Side-chain replacements in a nanobody against a Kiloniella Aha1-like domain

An isoleucine on one of the target's helices offers a greasy foothold amid aspartate, glutamine and lysine side chains. It belongs to the Activator of Hsp90 ATPase homologue 1/2-like C-terminal domain-containing protein from Kiloniella, and the binder is a 126-residue nanobody. Nothing here was measured: all structures and outcomes come from computational prediction.

Target sequence: MEQAEFTLVIERVFDAPREQVWKAWTDRDIRMQWLSPKDFSVRQDDGRICAGHEYKACMISSAGKESRYAGEYREVKEPEKLVFTHTWQNDTCGVPYIETLCTVLLEETVDGKTKMIFTQAGLRSADARRSHNGGWSECFDKLQAVV

Starting nanobody sequence: QVQLVESGGGLVQAGDSLRLSCAASGRTSSTSAMGWFRQALGKEREFVAVIRLGNGNTYYTDSVKGRFTISRDNAKNTVYLQMNSLKPEDTAVYYCARPEFLFKALYDRPSFYDYWGQGTQVTVSS

The two are predicted to dock like this:
């Protein structure tokens, strides 16, 4: 029996040049300011962004609960495309150990802003898609605030 | 290329005022900013103030709030730091600096500033 696959898609327009949004994704210090949901912080290993490089990260709630995840950068096409895998490493969001594929596409708009299309493929239920939509949306609200 | 030239430093007594100027040349983005750092003898360079050139938003380190005012004159491509009620603790070399992009959470880190002036000495005697 094949499992159903669900894809999350989030579109946002940021009031910043594409190169600035790209730097917010690829610079470890900047990324740690926004790459967690509301009331979470994040820690990541060395933060090197290149194809084939594996990463490990940990979100920490305000109560100190750790949610660990890991993956691999699959494609890095500056300043427009970042592709990486994402797998929860402990019980988080009800979908631990399921590898998903995240894609970030950045386009310049005519007025000098940035349209981002974020996708996450390989989620196993509508509930998982809904919970990840909430978490990523809160991250992207924080991204808006730092650019 | 961006070049930054500071002026207006000098020796003053505590309680005096000075105005520093930073003139910039070269191409900049509309979202760019200009700011000031300072470095006292034997200490690391520390953030003082920054202004976003497009909308005029300003940020200050706590120790200068209420005493220092950063301002811009876009026609002259110049940023000013008005320093009032100077204290001996304000003694430092003052550097003008400009990031390629200003991030709201990290505006106080020197590593995010790409262009630096050569500095102007401010000495405040008691």
């Amino acid at each position: 029996m094949e499992q159903a696959e669900f894809t999350l898609v989030i579109e946002r327009v940021f009031d910043a040049p594409r190169e600035q949004v790209w730097k917010a994704w690829t610079d470890r210090d900047i990324r740690m300011q926004w790459l967690s949901p509301k009331d979470f912080s994040v820690r990541q290993d060395d933060g090197r962004i290149c194809a084939g490089h594996e990463y490990k990260a940990c979100m920490i709630s305000s109560a100190g609960k750790e949610s660990r995840y890991a993956g691999e950068y699959r494609e890095v096409k500056e300043p427009e495309k970042l592709v990486f895998t994402h797998t929860w490493q402990n019980d988080t969001c009800g979908v631990p150990y399921i590898e998903t594929l995240c894609t970030v596409l950045l386009e310049e708009t005519v007025d000098g802003k940035t349209k981002m299309i974020f996708t996450q493929a390989g989620l196993r239920s509508a509930d998982a898609r809904r919970s990840h939509n909430g978490g990523w949306s809160e991250c992207f609200d924080k991204l808006q605030a730092v650019v | 290329q961006v070049q930054l030239v500071e002026s207006g430093g000098g020796l003053v007594q505590a309680g005096d005022s000075l105005r520093l100027s930073c003139a910039a040349s070269g191409r900049t983005s509309s979202t760019s900013a200009m700011g000031w750092f300072r470095q006292a003898l034997g200490k690391e360079r520390e953030f003082v103030a920054v202004i976003r050139l497009g909308n005029g938003n300003t940020y200050y380190t706590d120790s200068v709030k209420g005493r220092f005012t950063i301002s811009r004159d876009n026609a002259k491509n110049t940023v000013y730091l008005q320093m009032n009620s100077l204290k001996p603790e304000d003694t430092a070399v003052y550097y003008c600096a400009r990031p390629e992009f200003l991030f709201k959470a990290l505006y106080d880190r020197p590593s995010f500033y790409d262009y630096w002036g050569q500095g102007t000495q401010v000495t405040v005697s008691s």

Numbering is sequential along each chain, without an antibody numbering scheme. The isoleucine is I30, and the starting nanobody reaches it and its surroundings through CDR3, where every replacement below lies. Binder F103 rests against target Q20, K23, A24, I30 and the terminal V147. Binder F101 lies on target E19 and Q20, A105 on Q33, L106 on D29, I30 and Q33, and F112 on D27 and I30. The backbones of binder L102 and K104 hydrogen-bond to target Q20 and the V146 backbone, respectively, and binder R109 forms a salt bridge with target D29. Each mutant is made from, and compared with, the best design so far, called the incumbent.

F101L+K104L is predicted to bind far worse than the starting design. The model finds no reliable placement for this mutant. Leucine removes the ring that covers target E19 and Q20, and also the positive charge beside the target's C-terminus. Either loss could matter, and the pair does not separate them.

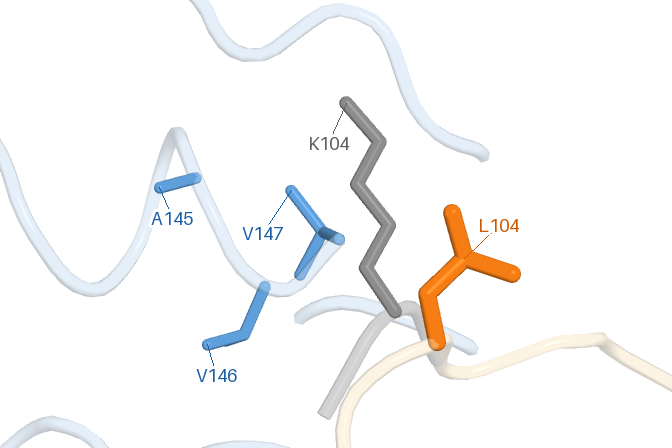
K104L laid onto the earlier pose near target A145, V146 and V147; in close-ups the old side chain is gray, the new one orange and target residues blue. The close-ups each come from a single predicted structure, whose polar contacts are dashed; a bond that most other predictions lack is treated as absent in the text.

F103I+L106G is strongly disfavored by the calculation. Both original side chains lean on target I30, and no dependable complex emerges once one is shortened and the other deleted. Together the replacements probably strip too much nonpolar surface from the middle of the interface.

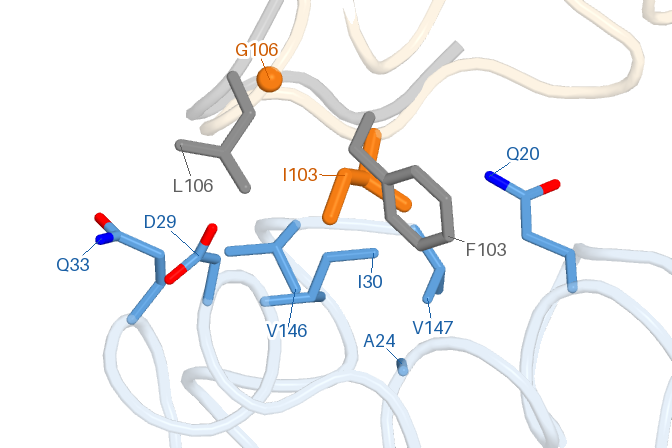
F103I+L106G superimposed on the earlier pose, with target Q20, A24, D29, I30, Q33 and V147.

K104R+A105V is expected to enhance affinity greatly. Binder R104 keeps the backbone hydrogen bond to target V146, now also lies against that residue, and adds a hydrogen bond to the backbone of V147. Binder V105 retains the alanine's contact with target Q33 and extends to V146. Arginine's long, hydrogen-donating side chain plausibly suits the exposed oxygens at the end of the target chain, while valine adds nonpolar cover, although the gain cannot be apportioned between them. This mutant becomes the incumbent.

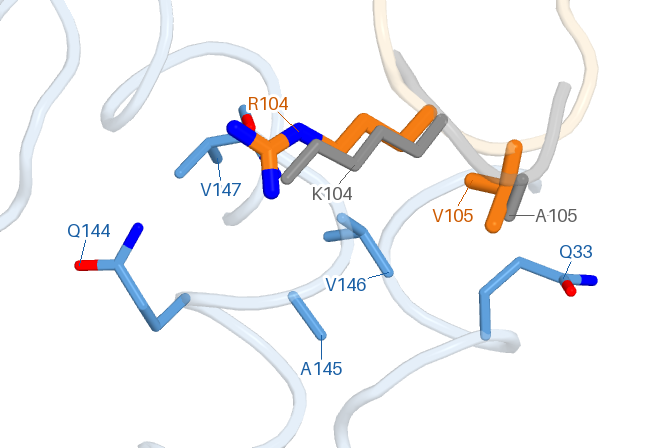
K104R+A105V beside target Q33, Q144, A145, V146 and V147.

F103L is predicted to impair binding severely. The phenylalanine spans target Q20, K23, A24, I30 and V147, whereas the leucine mutant cannot be positioned with confidence. Because this replacement stands alone, it suggests that hydrophobicity is not enough at binder position 103, and that the pocket needs the reach and flat face of the ring.

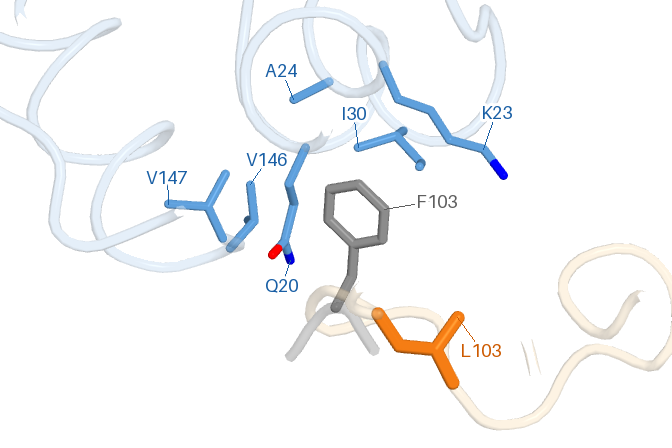
F103L overlaid on the earlier pose among target Q20, K23, A24, I30 and V147.

L102P is predicted to weaken binding substantially. The backbone hydrogen bond from binder L102 to target Q20 disappears and the nanobody shifts, leaving the proline against target P37, F40 and G135 and taking binder L106 off I30. Proline has no amide hydrogen and restricts backbone angles, so it probably cannot support the original loop arrangement.

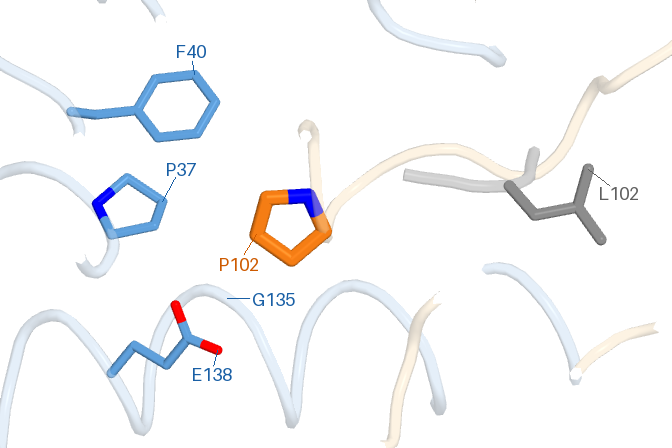
L102P with target P37, F40, G135 and E138, the old binder laid onto the new pose.

The calculation heavily disfavors L102R+R104Y. No trustworthy binding mode remains. Tyrosine may be unable to reproduce the way binder R104 lies along target V146 and bonds to V147, while the arginine at 102 adds charge to a position that engages target Q20 through its backbone. Their separate effects are unknown.

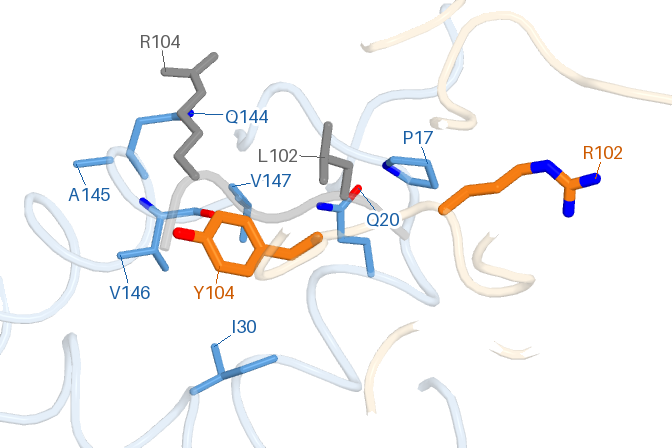
L102R+R104Y placed on the earlier pose, with target P17, Q20, I30 and Q144 through V147.

V105I is expected to reduce affinity. The isoleucine touches target Q33 and V146 just as valine does, but the neighboring binder L106 loses its contact with Q33. The extra carbon thus finds no new partner and may crowd the next residue, suggesting that space at 105 is limited.

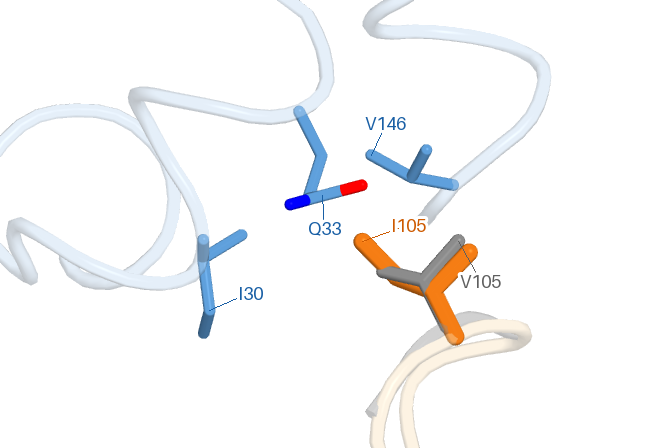
V105I next to target I30, Q33 and V146.

With F103I+L106I, the nanobody is predicted to bind much worse. Its position on the target becomes uncertain. Both replacements remain hydrophobic, but branching close to the backbone changes the shapes presented to target I30. Loss of the ring at 103 could suffice, given F103L, so little can be concluded about isoleucine at 106.

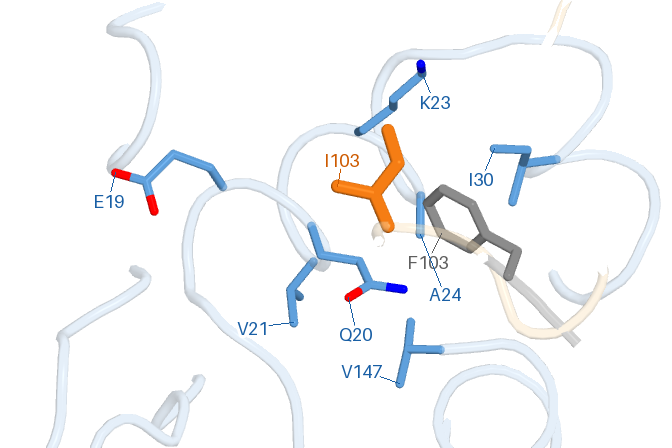
F103I laid onto the earlier pose, surrounded by target Q20, K23, A24, I30 and V147.

L106K+F112H is predicted to impair binding sharply. In the incumbent, binder L106 covers target D29, I30 and Q33, and binder F112 covers K23, D27 and I30. Lysine and histidine might seem good partners for the aspartates, yet the model settles on no convincing complex. A likely explanation is that both put polar groups where I30 had nonpolar neighbors.

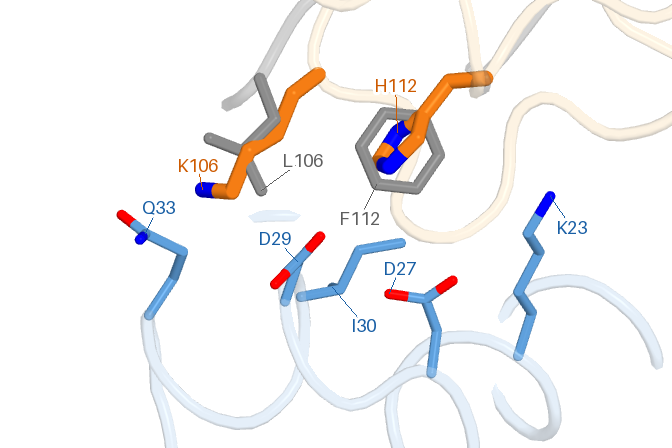
L106K+F112H superimposed on the earlier pose near target K23, D27, D29, I30 and Q33.

F101L+F103V is strongly disfavored by the calculation. The rings on either side of target Q20 give way to smaller aliphatic groups, and no reliable arrangement is found. Valine reaches even less far than leucine at 103, which may account for the result without any contribution from 101.

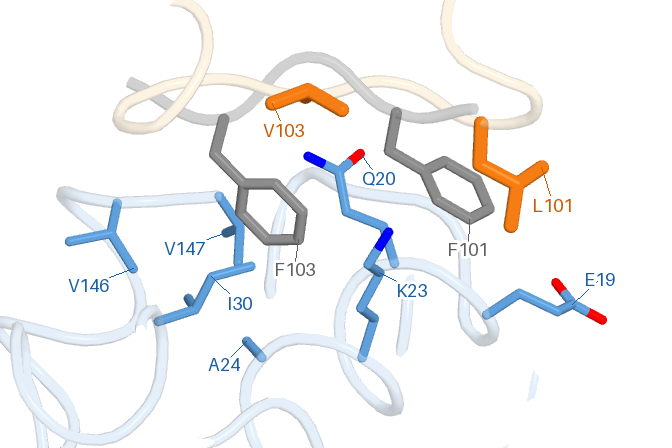
F101L+F103V overlaid on the earlier pose, with target E19, Q20, K23, A24, I30 and V147.

F112Y is predicted to strengthen binding. The tyrosine preserves the ring's contacts with target K23, D27 and I30 and gains a hydrogen bond to D27. Its hydroxyl appears to satisfy a polar group at the rim without sacrificing cover over the isoleucine. The replacement joins K104R+A105V in the new incumbent.

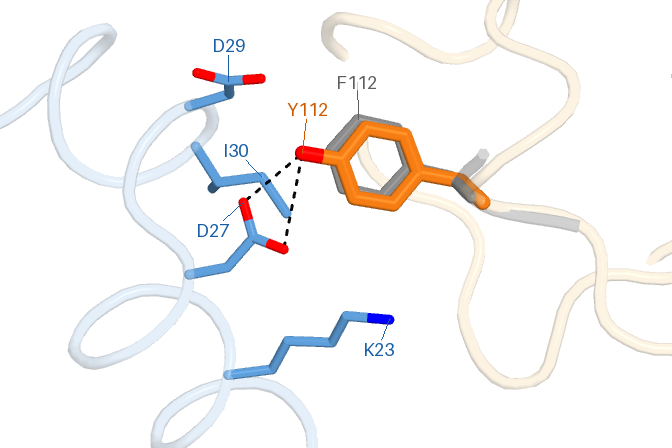
F112Y beside target K23, D27, D29 and I30.

F101Q+R109Y is expected to reduce affinity drastically. Binder F101, which in the incumbent reaches target P17 as well as E19 and Q20, becomes polar and flexible, and tyrosine cannot form the salt bridge that binder R109 makes with target D29. The mutant has no well-defined placement, and either replacement might be responsible.

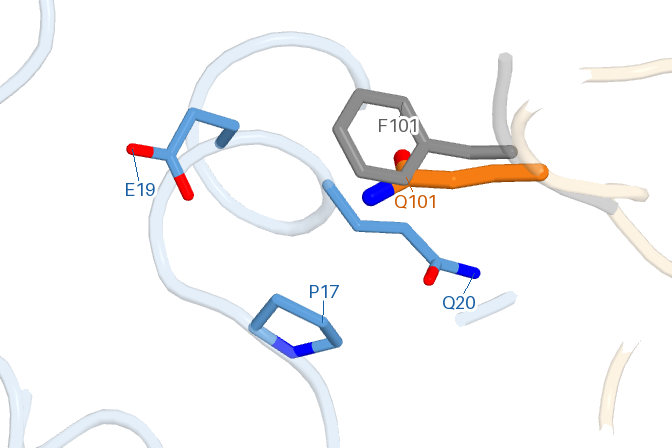
F101Q near target P17, E19 and Q20.

L106W is predicted to bind far worse. Tryptophan still lies against target D29, I30 and Q33, and even adds a hydrogen bond to the D29 backbone, so the contacts do not explain the result. The bulky indole may fit awkwardly where leucine sits comfortably. An added hydrogen bond does not guarantee a better prediction.

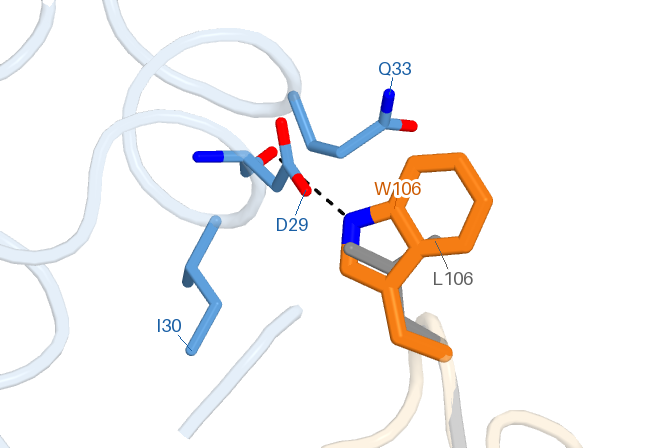
L106W against target D29, I30 and Q33.

R104G is predicted to weaken binding greatly. Glycine could in principle keep the backbone hydrogen bond to target V146, but the complex is no longer modelled with confidence. The side chain therefore seems to matter, whether by engaging target V146 and V147 or by sparing the loop the flexibility that glycine brings.

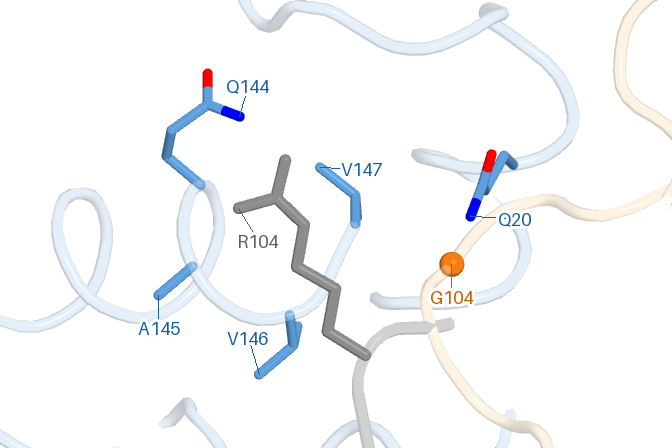
R104G placed on the earlier pose, with target Q20 and Q144 through V147.

L102M is disfavored by the calculation. Methionine retains the backbone hydrogen bond to target Q20, and the contacts offer no reason for the difference. Leucine might help to shape the loop from within the nanobody, but that is conjecture.

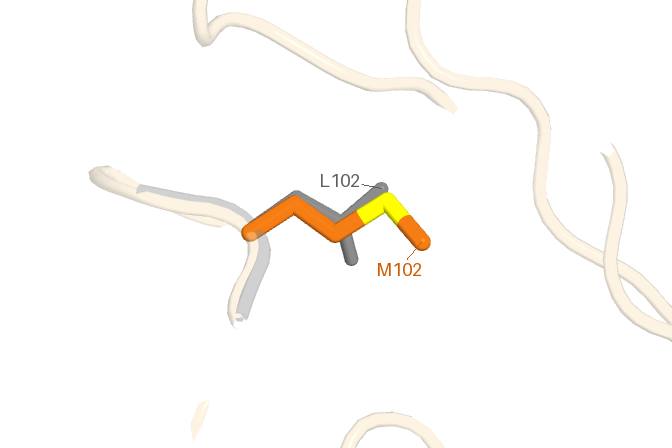
L102M, with no target residue close enough to be drawn.

F101R+F103L is predicted to impair binding severely. Arginine could in principle pair with target E19, but no credible complex forms in which to see this. F103L is already very costly by itself, so the result shows only that arginine at 101 does not rescue it.

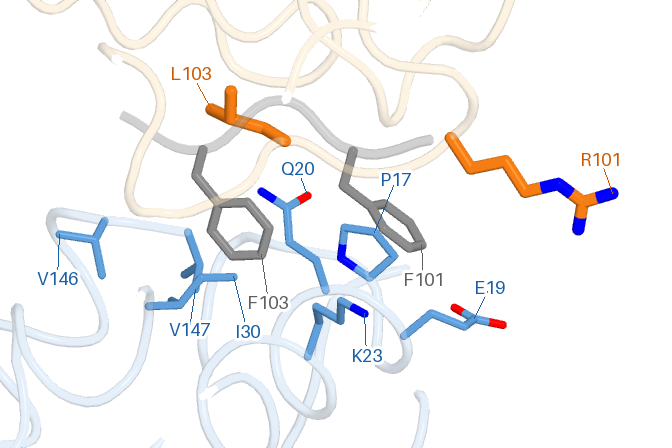
F101R+F103L with target P17, E19, Q20, K23, I30, V146 and V147.

F101H+Y112N is expected to reduce affinity considerably. The nanobody changes position, and the histidine keeps target E19 and Q20 but loses P17. The asparagine only grazes target I30, giving up the tyrosine's contact with K23 and its hydrogen bond to D27. Smaller, more polar side chains probably leave both edges of the interface poorly covered.

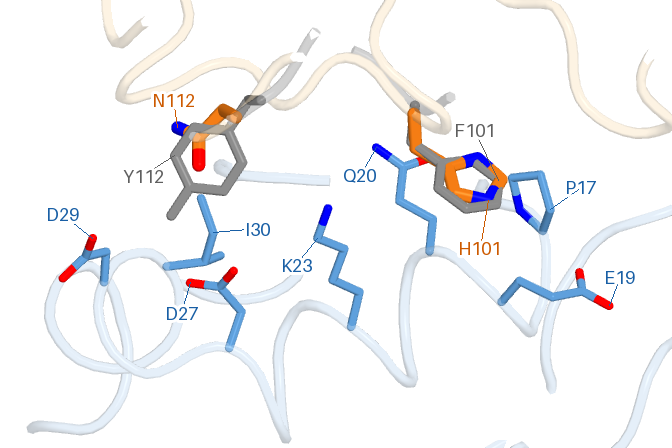
F101H+Y112N with target P17, E19, Q20, K23, D27, D29 and I30.

The best design overall carries K104R+A105V+F112Y and is predicted to bind far better than the starting nanobody. Its interface is modelled with confidence and still rests on CDR3, with binder T31 in CDR1 also touching target P17.

Final nanobody sequence: QVQLVESGGGLVQAGDSLRLSCAASGRTSSTSAMGWFRQALGKEREFVAVIRLGNGNTYYTDSVKGRFTISRDNAKNTVYLQMNSLKPEDTAVYYCARPEFLFRVLYDRPSYYDYWGQGTQVTVSS

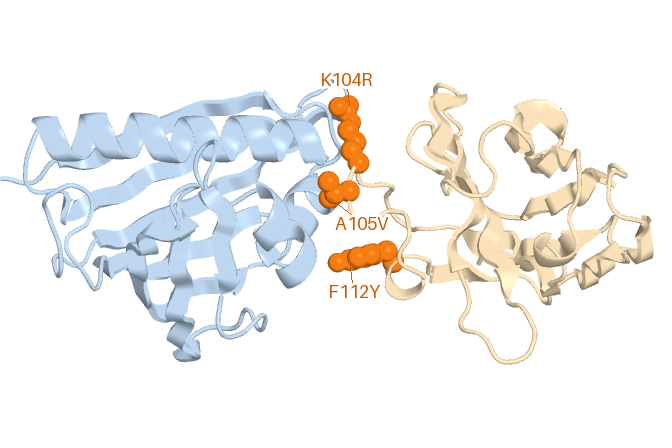
The whole final complex, with the target pale blue, the binder pale orange and the side chains that differ from the start as orange spheres.

The predictions favor a binder that covers target I30 with closely fitted nonpolar groups and satisfies the polar groups around it. At the center, binder position 103 calls for phenylalanine, and 106 does best with leucine among the residues tried. Position 112 favors tyrosine, whose ring covers I30 while it hydrogen-bonds to D27. At the target's C-terminus, the preferred pair is arginine at 104 and a compact valine at 105. Leucine at 102 is preferred for keeping the backbone bond to target Q20 without methionine's unexplained cost. Phenylalanine at 101 and the salt bridge from R109 to target D29 are worth retaining, although neither was changed in isolation.

The calculation argues against smaller aliphatic residues at 103, proline at 102, glycine at 104 and extra bulk at 105 or 106. On the evidence of paired replacements, it also discourages trading the nonpolar cover of target I30 for polar or charged side chains.